Researcher: The target is a MobA-like NTP transferase domain-containing protein from Bacillota.

Target sequence: MDIALIYMASGRGRRFGSNKLLYALNGRPLYQYGFIQLQEAARLLHRQEDMCCRLWVVSPYEEILDWCRKQGACVQKNSQAAEGMAASVRLGTACAGTAGAYAFFAADQPFIQGQTIVFFLRGFIRSGRSLGCMACGPRKGNPAIFLARYRPKLLALQGDTGGRQILRDHSEEVWYFSAAAEELQDIDTREDLKQALKML

Starting nanobody, numbered sequentially along the chain: QVQLQESGGGLVQAGGSLRLSCVASGRISDEDIMVWFRQAPGKERKFVAAIQDSGTLYAESVKGRFTISRDNAKNTVHLQMNSLKPEDTAVYYCHSGLAGSGDQYWGKGTQVTVSS

A model of the two together, with the target as the first chain:
């Protein structure tokens, strides 16, 4: 099975006051942390499982696209990022083309680990379920994975909910992988950045 | 239907060690994801460690101190806990995510108490 890995680096962080993804966390821009782990997960899955994982980056920011392209990822500019999360999902799904599954990752989760992504993707494929997401207690969302039969629904999404709407509408089909809370922590404010520095 | 039974909890002084076991009523295999969680009083249940195939995951707070392992012949998963701290005090739960069906099961938990 081939999996399209879609790294959504389109959020500005409305509560952050500037482009949070470009802000340095311990000397490294926030968007790079998750990207590096996702790329490592793809490498491990290829070696260990003979899985084809193609990495796509969706962003309105040329700096992010340029850096990720130099790291070997496919990139797609998102001119509609201001319209909400659904635009990023639609564009990532469209530009990835035909795949067996579509997995979405948020660029504001700097502590997610590549081995955890491997457990998530391998566990999902082995589960026989059609939808999957990581969870920590009642918190559910990204990362999330959708089998190809959901491609029409992904392409039809609107608004700010992204793929979460599909997960809610088909909740009995969702396979959950419970991860450590620190791995799913997102960065939304400058205070979140200060707290994240203590975790490094 | 799989039932999970934890054992090996107890009271231990800080710096000490405990070995938890989780016995499954049905066959478990390397393809299954086996997870240890813990829940301190008044807190959410939190991830501790997981094993699938030969791969392992650990929460940052336990890396280097805890080791998860599996004995498929005995249908058992272990959590070796070394250098225990009072912060490790919790009920520890075993959790199984079975390959093929996607079914998920929880044990009843075992208490670990670490005194200072």

Modeller: All structures and effects on binding here are model predictions, with no assay behind them.

Researcher: What does I33W do in the binder's CDR1?

Modeller: It is predicted to destabilize the complex severely. Isoleucine rests against the target's strand residues W175 and F177, whereas the tryptophan mutant has no reliable placement on the target. The large indole probably doesn't fit there.

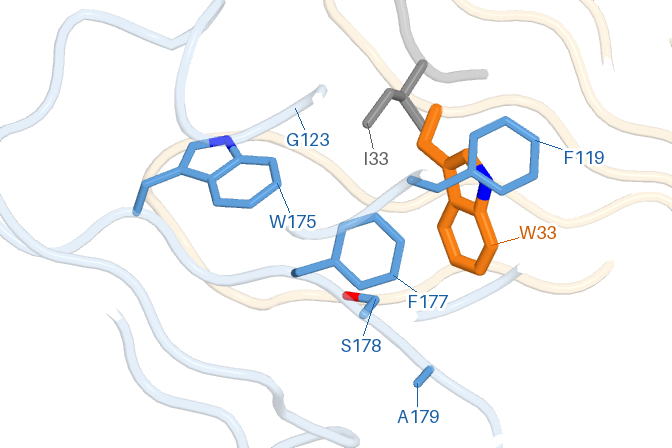
I33W beside target F119, W175 and F177, with the old side chain gray, the new one orange and target residues blue. These views use one predicted model apiece and draw its polar contacts as dashes; some don't hold up in repeat predictions, and the text doesn't count them.

Researcher: How about G55R/D103I, in CDR2 and CDR3?

Modeller: The modelled interaction gets much weaker. Binder G55 only grazes target F119, while D103 forms a salt bridge with target R129. The mutant cannot be positioned with confidence. It removes that bridge's acid and adds positive charge near target R122, and either could be responsible.

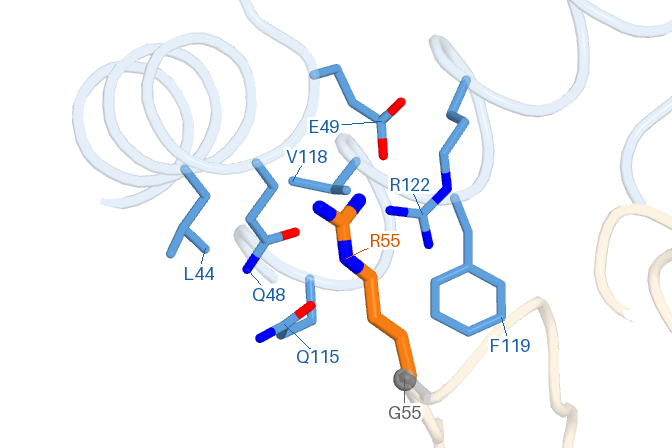
G55R overlaid on the baseline pose, near target Q115, F119 and R122.

Researcher: And I51P/G55L, both in CDR2?

Modeller: The predicted effect is strongly negative. Both original residues just brush target F119, and no dependable binding mode emerges once they change. Proline may distort the backbone, or leucine may crowd the interface.

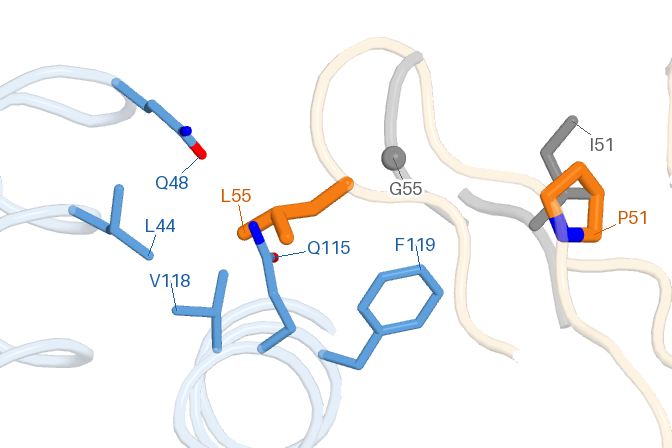
I51P/G55L overlaid on the baseline pose, near target Q115, V118 and F119.

Researcher: What happens with D53P/S101A, in CDR2 and CDR3?

Modeller: That is expected to hurt badly, and the mutant's placement is uncertain. Binder D53 pairs with target R122 and R126, despite lying near the like-charged E49. Binder S101 hydrogen-bonds to target R129 through its backbone, which alanine could also do. Losing the aspartate therefore seems the likelier cause, though the pair doesn't isolate it.

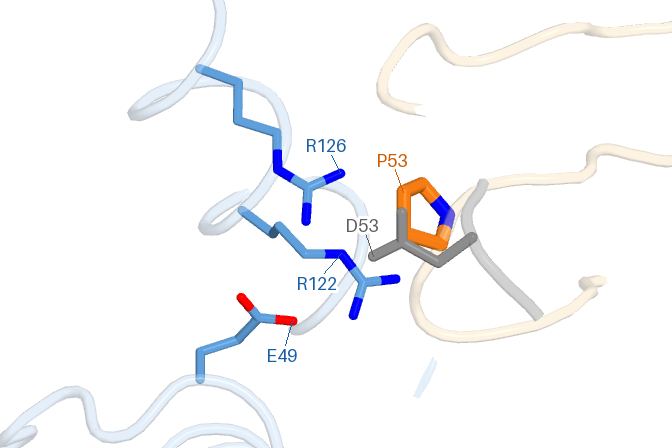
D53P overlaid on the baseline pose, near target E49, R122 and R126.

Researcher: What about D103G alone, in CDR3?

Modeller: The modelled interaction gets weaker. The aspartate's salt bridge to R129, in a target loop, disappears, and glycine makes no lasting contact instead. This suggests the charge pair is worth keeping.

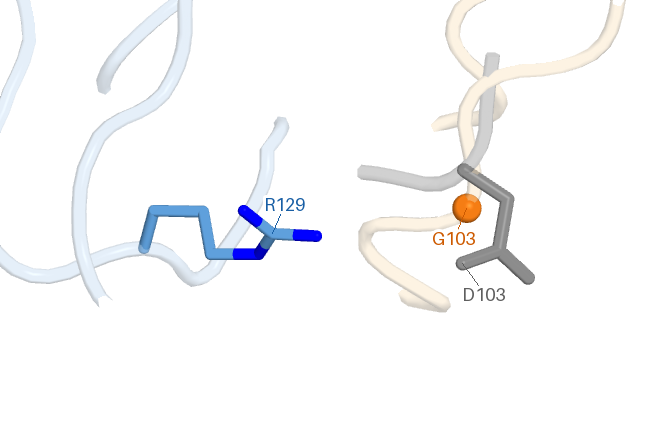
D103G with target R129.

Researcher: How does S29L/Q52L fare, in CDR1 and CDR2?

Modeller: It is predicted to destabilize the complex greatly, leaving no convincing arrangement. Binder S29 has no regular target contact, but Q52 lies against F119 and R122 on a target helix and hydrogen-bonds to R122. Branched leucine may fit that space poorly, although S29L could contribute.

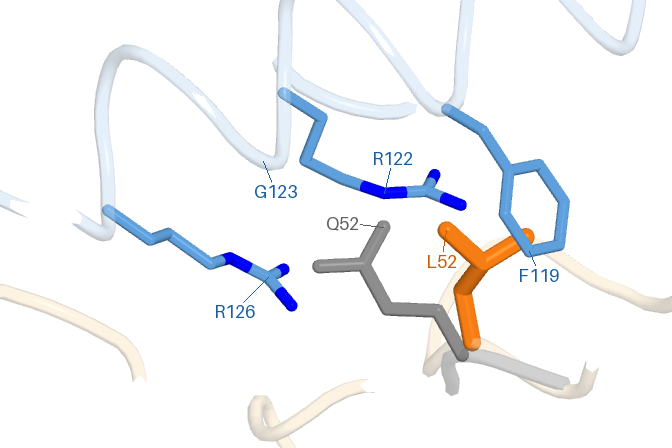
Q52L overlaid on the baseline pose, near target F119, R122 and R126.

Researcher: What does G55E do in CDR2?

Modeller: The modelled interaction gets stronger. Where glycine hardly reaches target F119, glutamate packs against the ring, hydrogen-bonds to target Q48 and Q115, and forms a salt bridge with R122. Its methylenes seem to suit the aromatic surface, and its carboxylate the polar surroundings. G55E becomes the baseline.

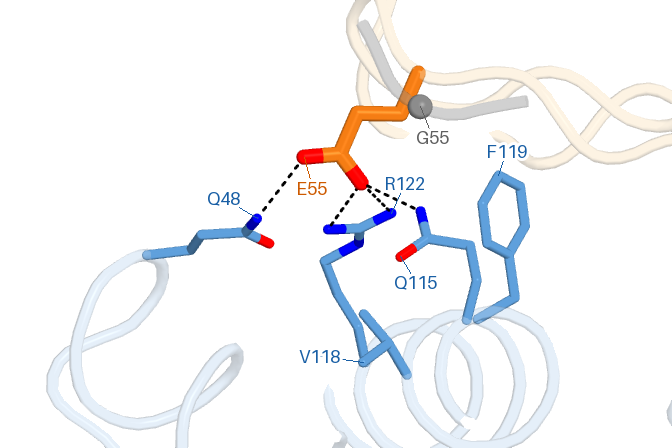
G55E among target Q48, Q115, F119 and R122.

Researcher: And D30P/G100L, in CDR1 and CDR3?

Modeller: The predicted effect is large and negative. Binder D30 loses its faint contact with target R126 on becoming proline, while L100 keeps glycine's backbone hydrogen bond to that arginine. These contacts don't explain so large a drop. Strain in either binder loop is possible.

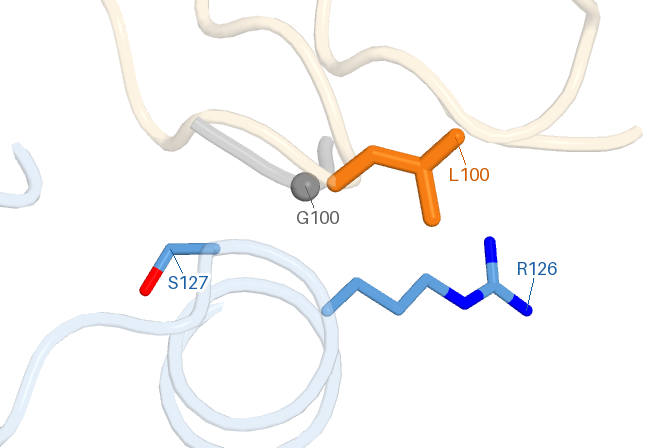
G100L beside target R126 and S127.

Researcher: What about Q52S, in CDR2?

Modeller: It is expected to hurt considerably, with no trustworthy placement for the mutant. Serine is polar, but probably too short to reproduce glutamine's packing against target F119 and R122 or its hydrogen bond to R122. Reach appears to matter here.

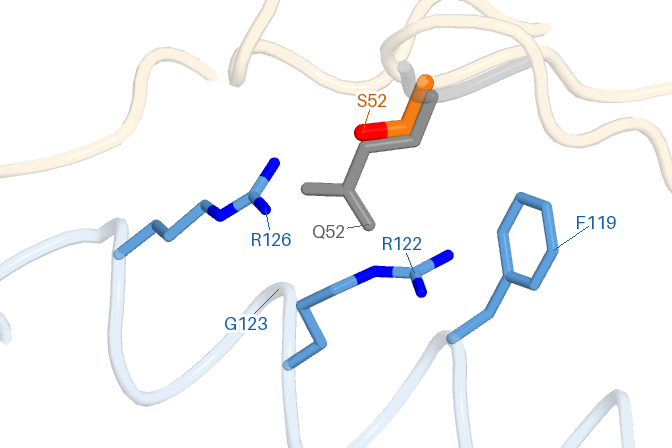
Q52S overlaid on the baseline pose, near target F119, R122 and R126.

Researcher: How does D53E/T56D turn out, both in CDR2?

Modeller: The modelled interaction gets far weaker. Binder E53 retains the aspartate's salt bridge to target R126 and also packs against it. Position 56 trades a glancing contact with target F119 for a backbone hydrogen bond to Q115. The contacts don't account for the loss, though crowding another acid into this acidic stretch might.

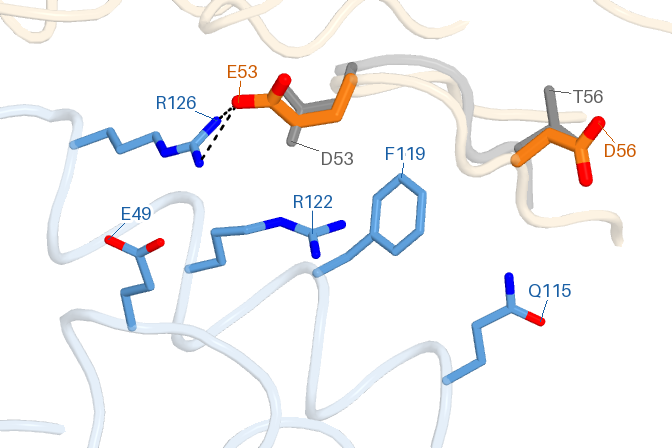
D53E/T56D with target E49, Q115, F119, R122 and R126.

Researcher: What about L57V/G102F, in CDR2 and CDR3?

Modeller: That pair is predicted to destabilize the complex heavily, and its orientation is unresolved. Binder L57 nestles among target Q115, T116, F119 and F177, while G102 uses its backbone to hydrogen-bond with target S127 and R129. Valine may underfill the first site, or phenylalanine may obstruct the close approach at the second.

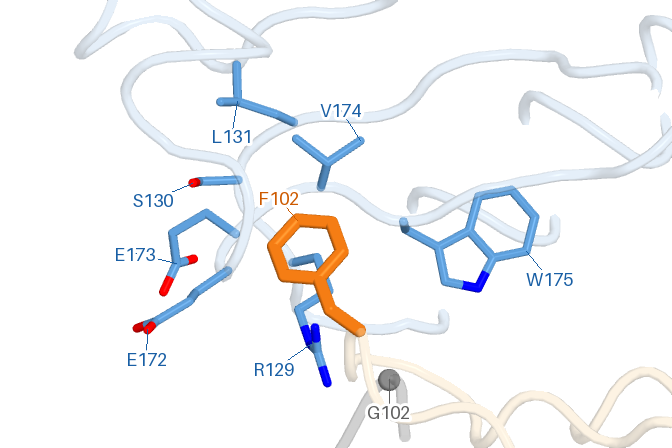
G102F overlaid on the baseline pose, near target R129, E173 and W175.

Researcher: And Q52M/G97I, in CDR2 and CDR3?

Modeller: The predicted effect is positive. Methionine keeps glutamine's packing against target F119 and R122 without the hydrogen bond. Binder G97 has no steady contact, whereas I97 lies against target W175 and F177. Elsewhere, binder I33 gains contact with F119, and E55 loses its salt bridge to R122. Better coverage of the aromatic rings plausibly outweighs the polar losses, but neither substitution can take the credit alone. Both join G55E in the baseline.

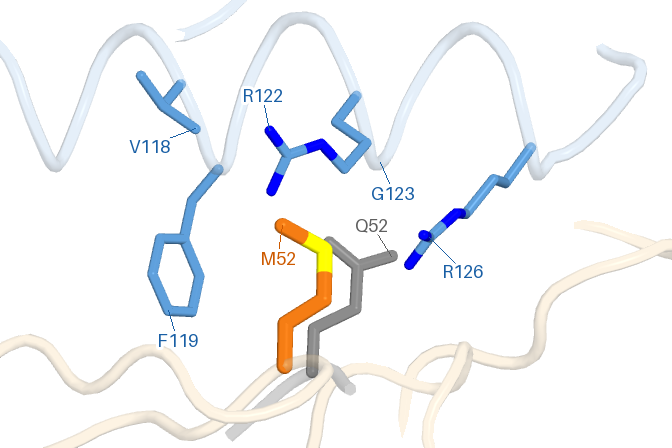
Q52M beside target F119, R122 and R126.

Researcher: What does D53Q/L57T do in CDR2?

Modeller: The modelled interaction gets very much weaker, with no clear binding mode. Glutamine lacks the charge for D53's salt bridges to target R122 and R126. Threonine puts a smaller, polar group where leucine meets target F119 and F177. Either could be costly.

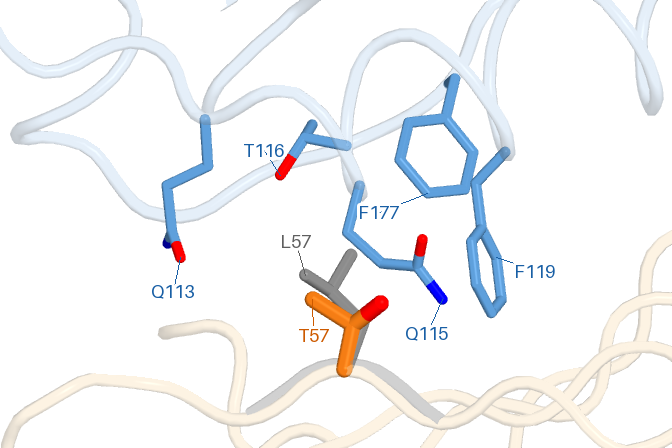
L57T overlaid on the baseline pose, near target Q115, T116, F119 and F177.

Researcher: How about L57P/S101N, in CDR2 and CDR3?

Modeller: It is expected to hurt a great deal, and the mutant cannot be placed reliably. Proline constrains the backbone and lacks leucine's reach toward target F119 and F177. Asparagine might also disturb the loop that holds S101's backbone bond to target R129.

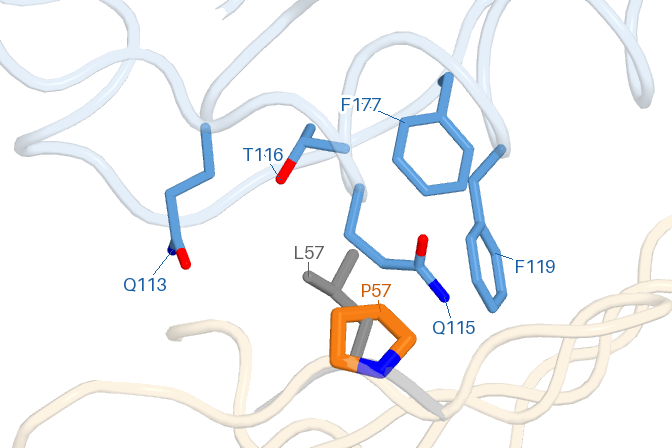
L57P overlaid on the baseline pose, near target Q115, T116, F119 and F177.

Researcher: And L57Y by itself, in CDR2?

Modeller: The predicted effect is sharply negative, with no credible arrangement of the complex. Tyrosine is probably too bulky for leucine's niche among target Q115, T116, F119 and F177. Together with the valine, threonine and proline mutants, which each carry a second change, this suggests a close fit to leucine's shape.

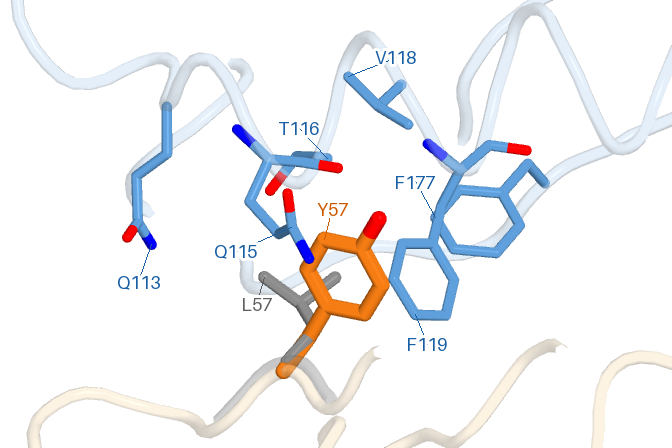
L57Y overlaid on the baseline pose, near target Q115, T116, F119 and F177.

Researcher: What happens with A50S/L98I, in CDR2 and CDR3?

Modeller: These are predicted to destabilize the complex markedly. Binder S50 still touches target F119 as alanine does, and position 98 loses only a marginal contact with target S127. However, binder I33 loses its packing against F119, and L57 and I97 lose theirs against F177. A hydroxyl in this nonpolar cluster, or altered branching next to I97, may unsettle the whole patch.

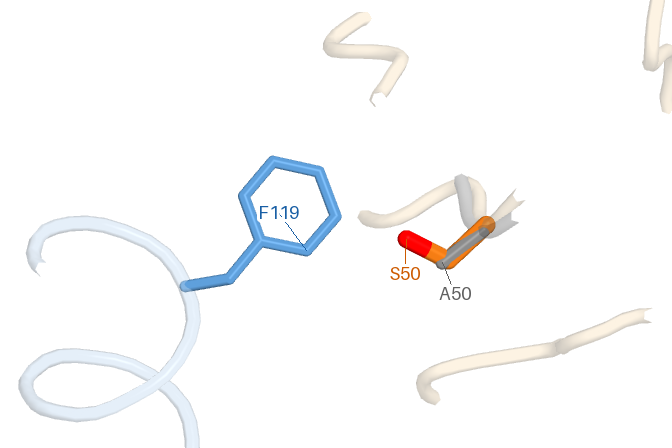
A50S beside target F119.

Researcher: What does D30E do in CDR1?

Modeller: The predicted effect is essentially neutral. Aspartate only skims target R126, and glutamate makes no persistent contact. The position seems peripheral enough to tolerate either acid, and the baseline keeps D30.

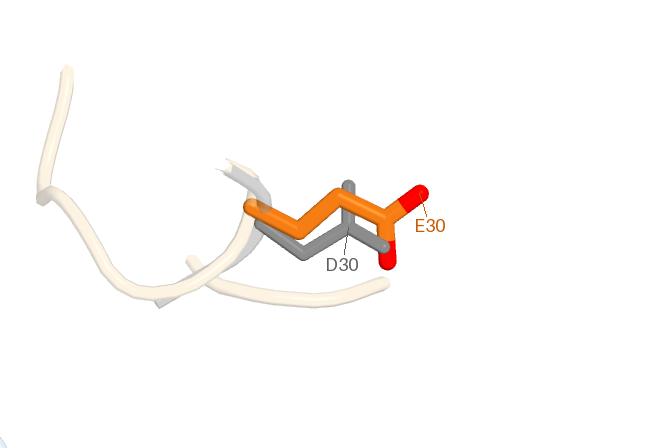
D30E, with no target residue close enough to be drawn.

Researcher: How about M52W/G102Y, in CDR2 and CDR3?

Modeller: The modelled interaction gets drastically weaker, and the mutant's position is in doubt. Tryptophan replaces a flexible methionine lying against target F119 and R122. Tyrosine replaces the glycine whose backbone bonds to target S127 and R129. Either ring may be too large.

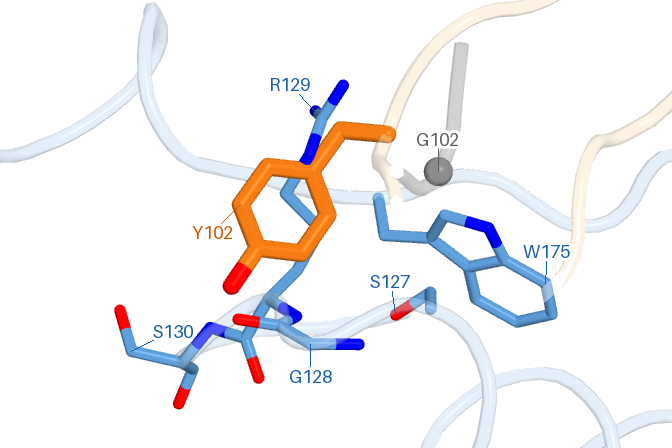
G102Y overlaid on the baseline pose, near target S127, R129 and W175.

Researcher: Which design comes out best overall?

Modeller: It is Q52M/G55E/G97I, with a confidently modelled interface and a predicted interaction far stronger than the starting design's.

Final sequence: QVQLQESGGGLVQAGGSLRLSCVASGRISDEDIMVWFRQAPGKERKFVAAIMDSETLYAESVKGRFTISRDNAKNTVHLQMNSLKPEDTAVYYCHSILAGSGDQYWGKGTQVTVSS

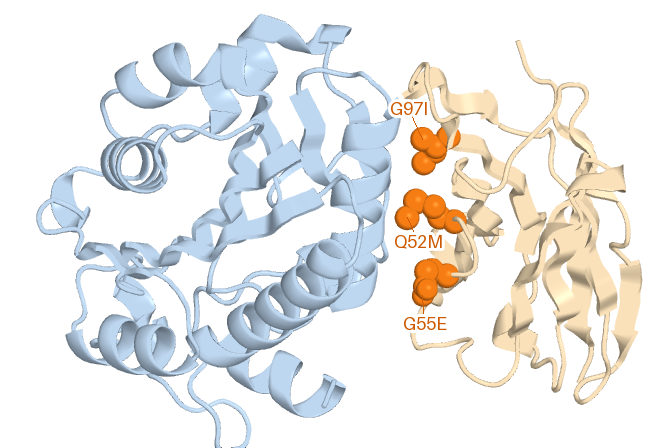
The whole final complex, with the target pale blue, the binder pale orange and the side chains that differ from the start as orange spheres.

Researcher: What does this target want from a binder?

Modeller: The predictions favor closely fitted nonpolar side chains over the target's F119, W175 and F177. The binder supplies I33, A50, L57 and I97, with a long, unbranched residue such as methionine at 52. Its framework F37 and F47 extend the packing over target S178, A179 and A180.

Around that patch, they favor acids: binder D53 for target R122 and R126, D103 for R129, and E55, which covers F119 and hydrogen-bonds to Q115. The backbones of binder E31, G100, S101 and G102 add hydrogen bonds to target R126, S127 and R129, while the binder's Q104 bonds to the backbone of target Y176.

The clearest things to avoid are large aromatics at binder positions 33 and 57, a short side chain at 52, and loss of the acid at 103. Prolines in the binder's loops, bulk at 100 or 102, and changes at 50 or 53 also look unfavorable in the predictions, though that evidence comes only from paired substitutions.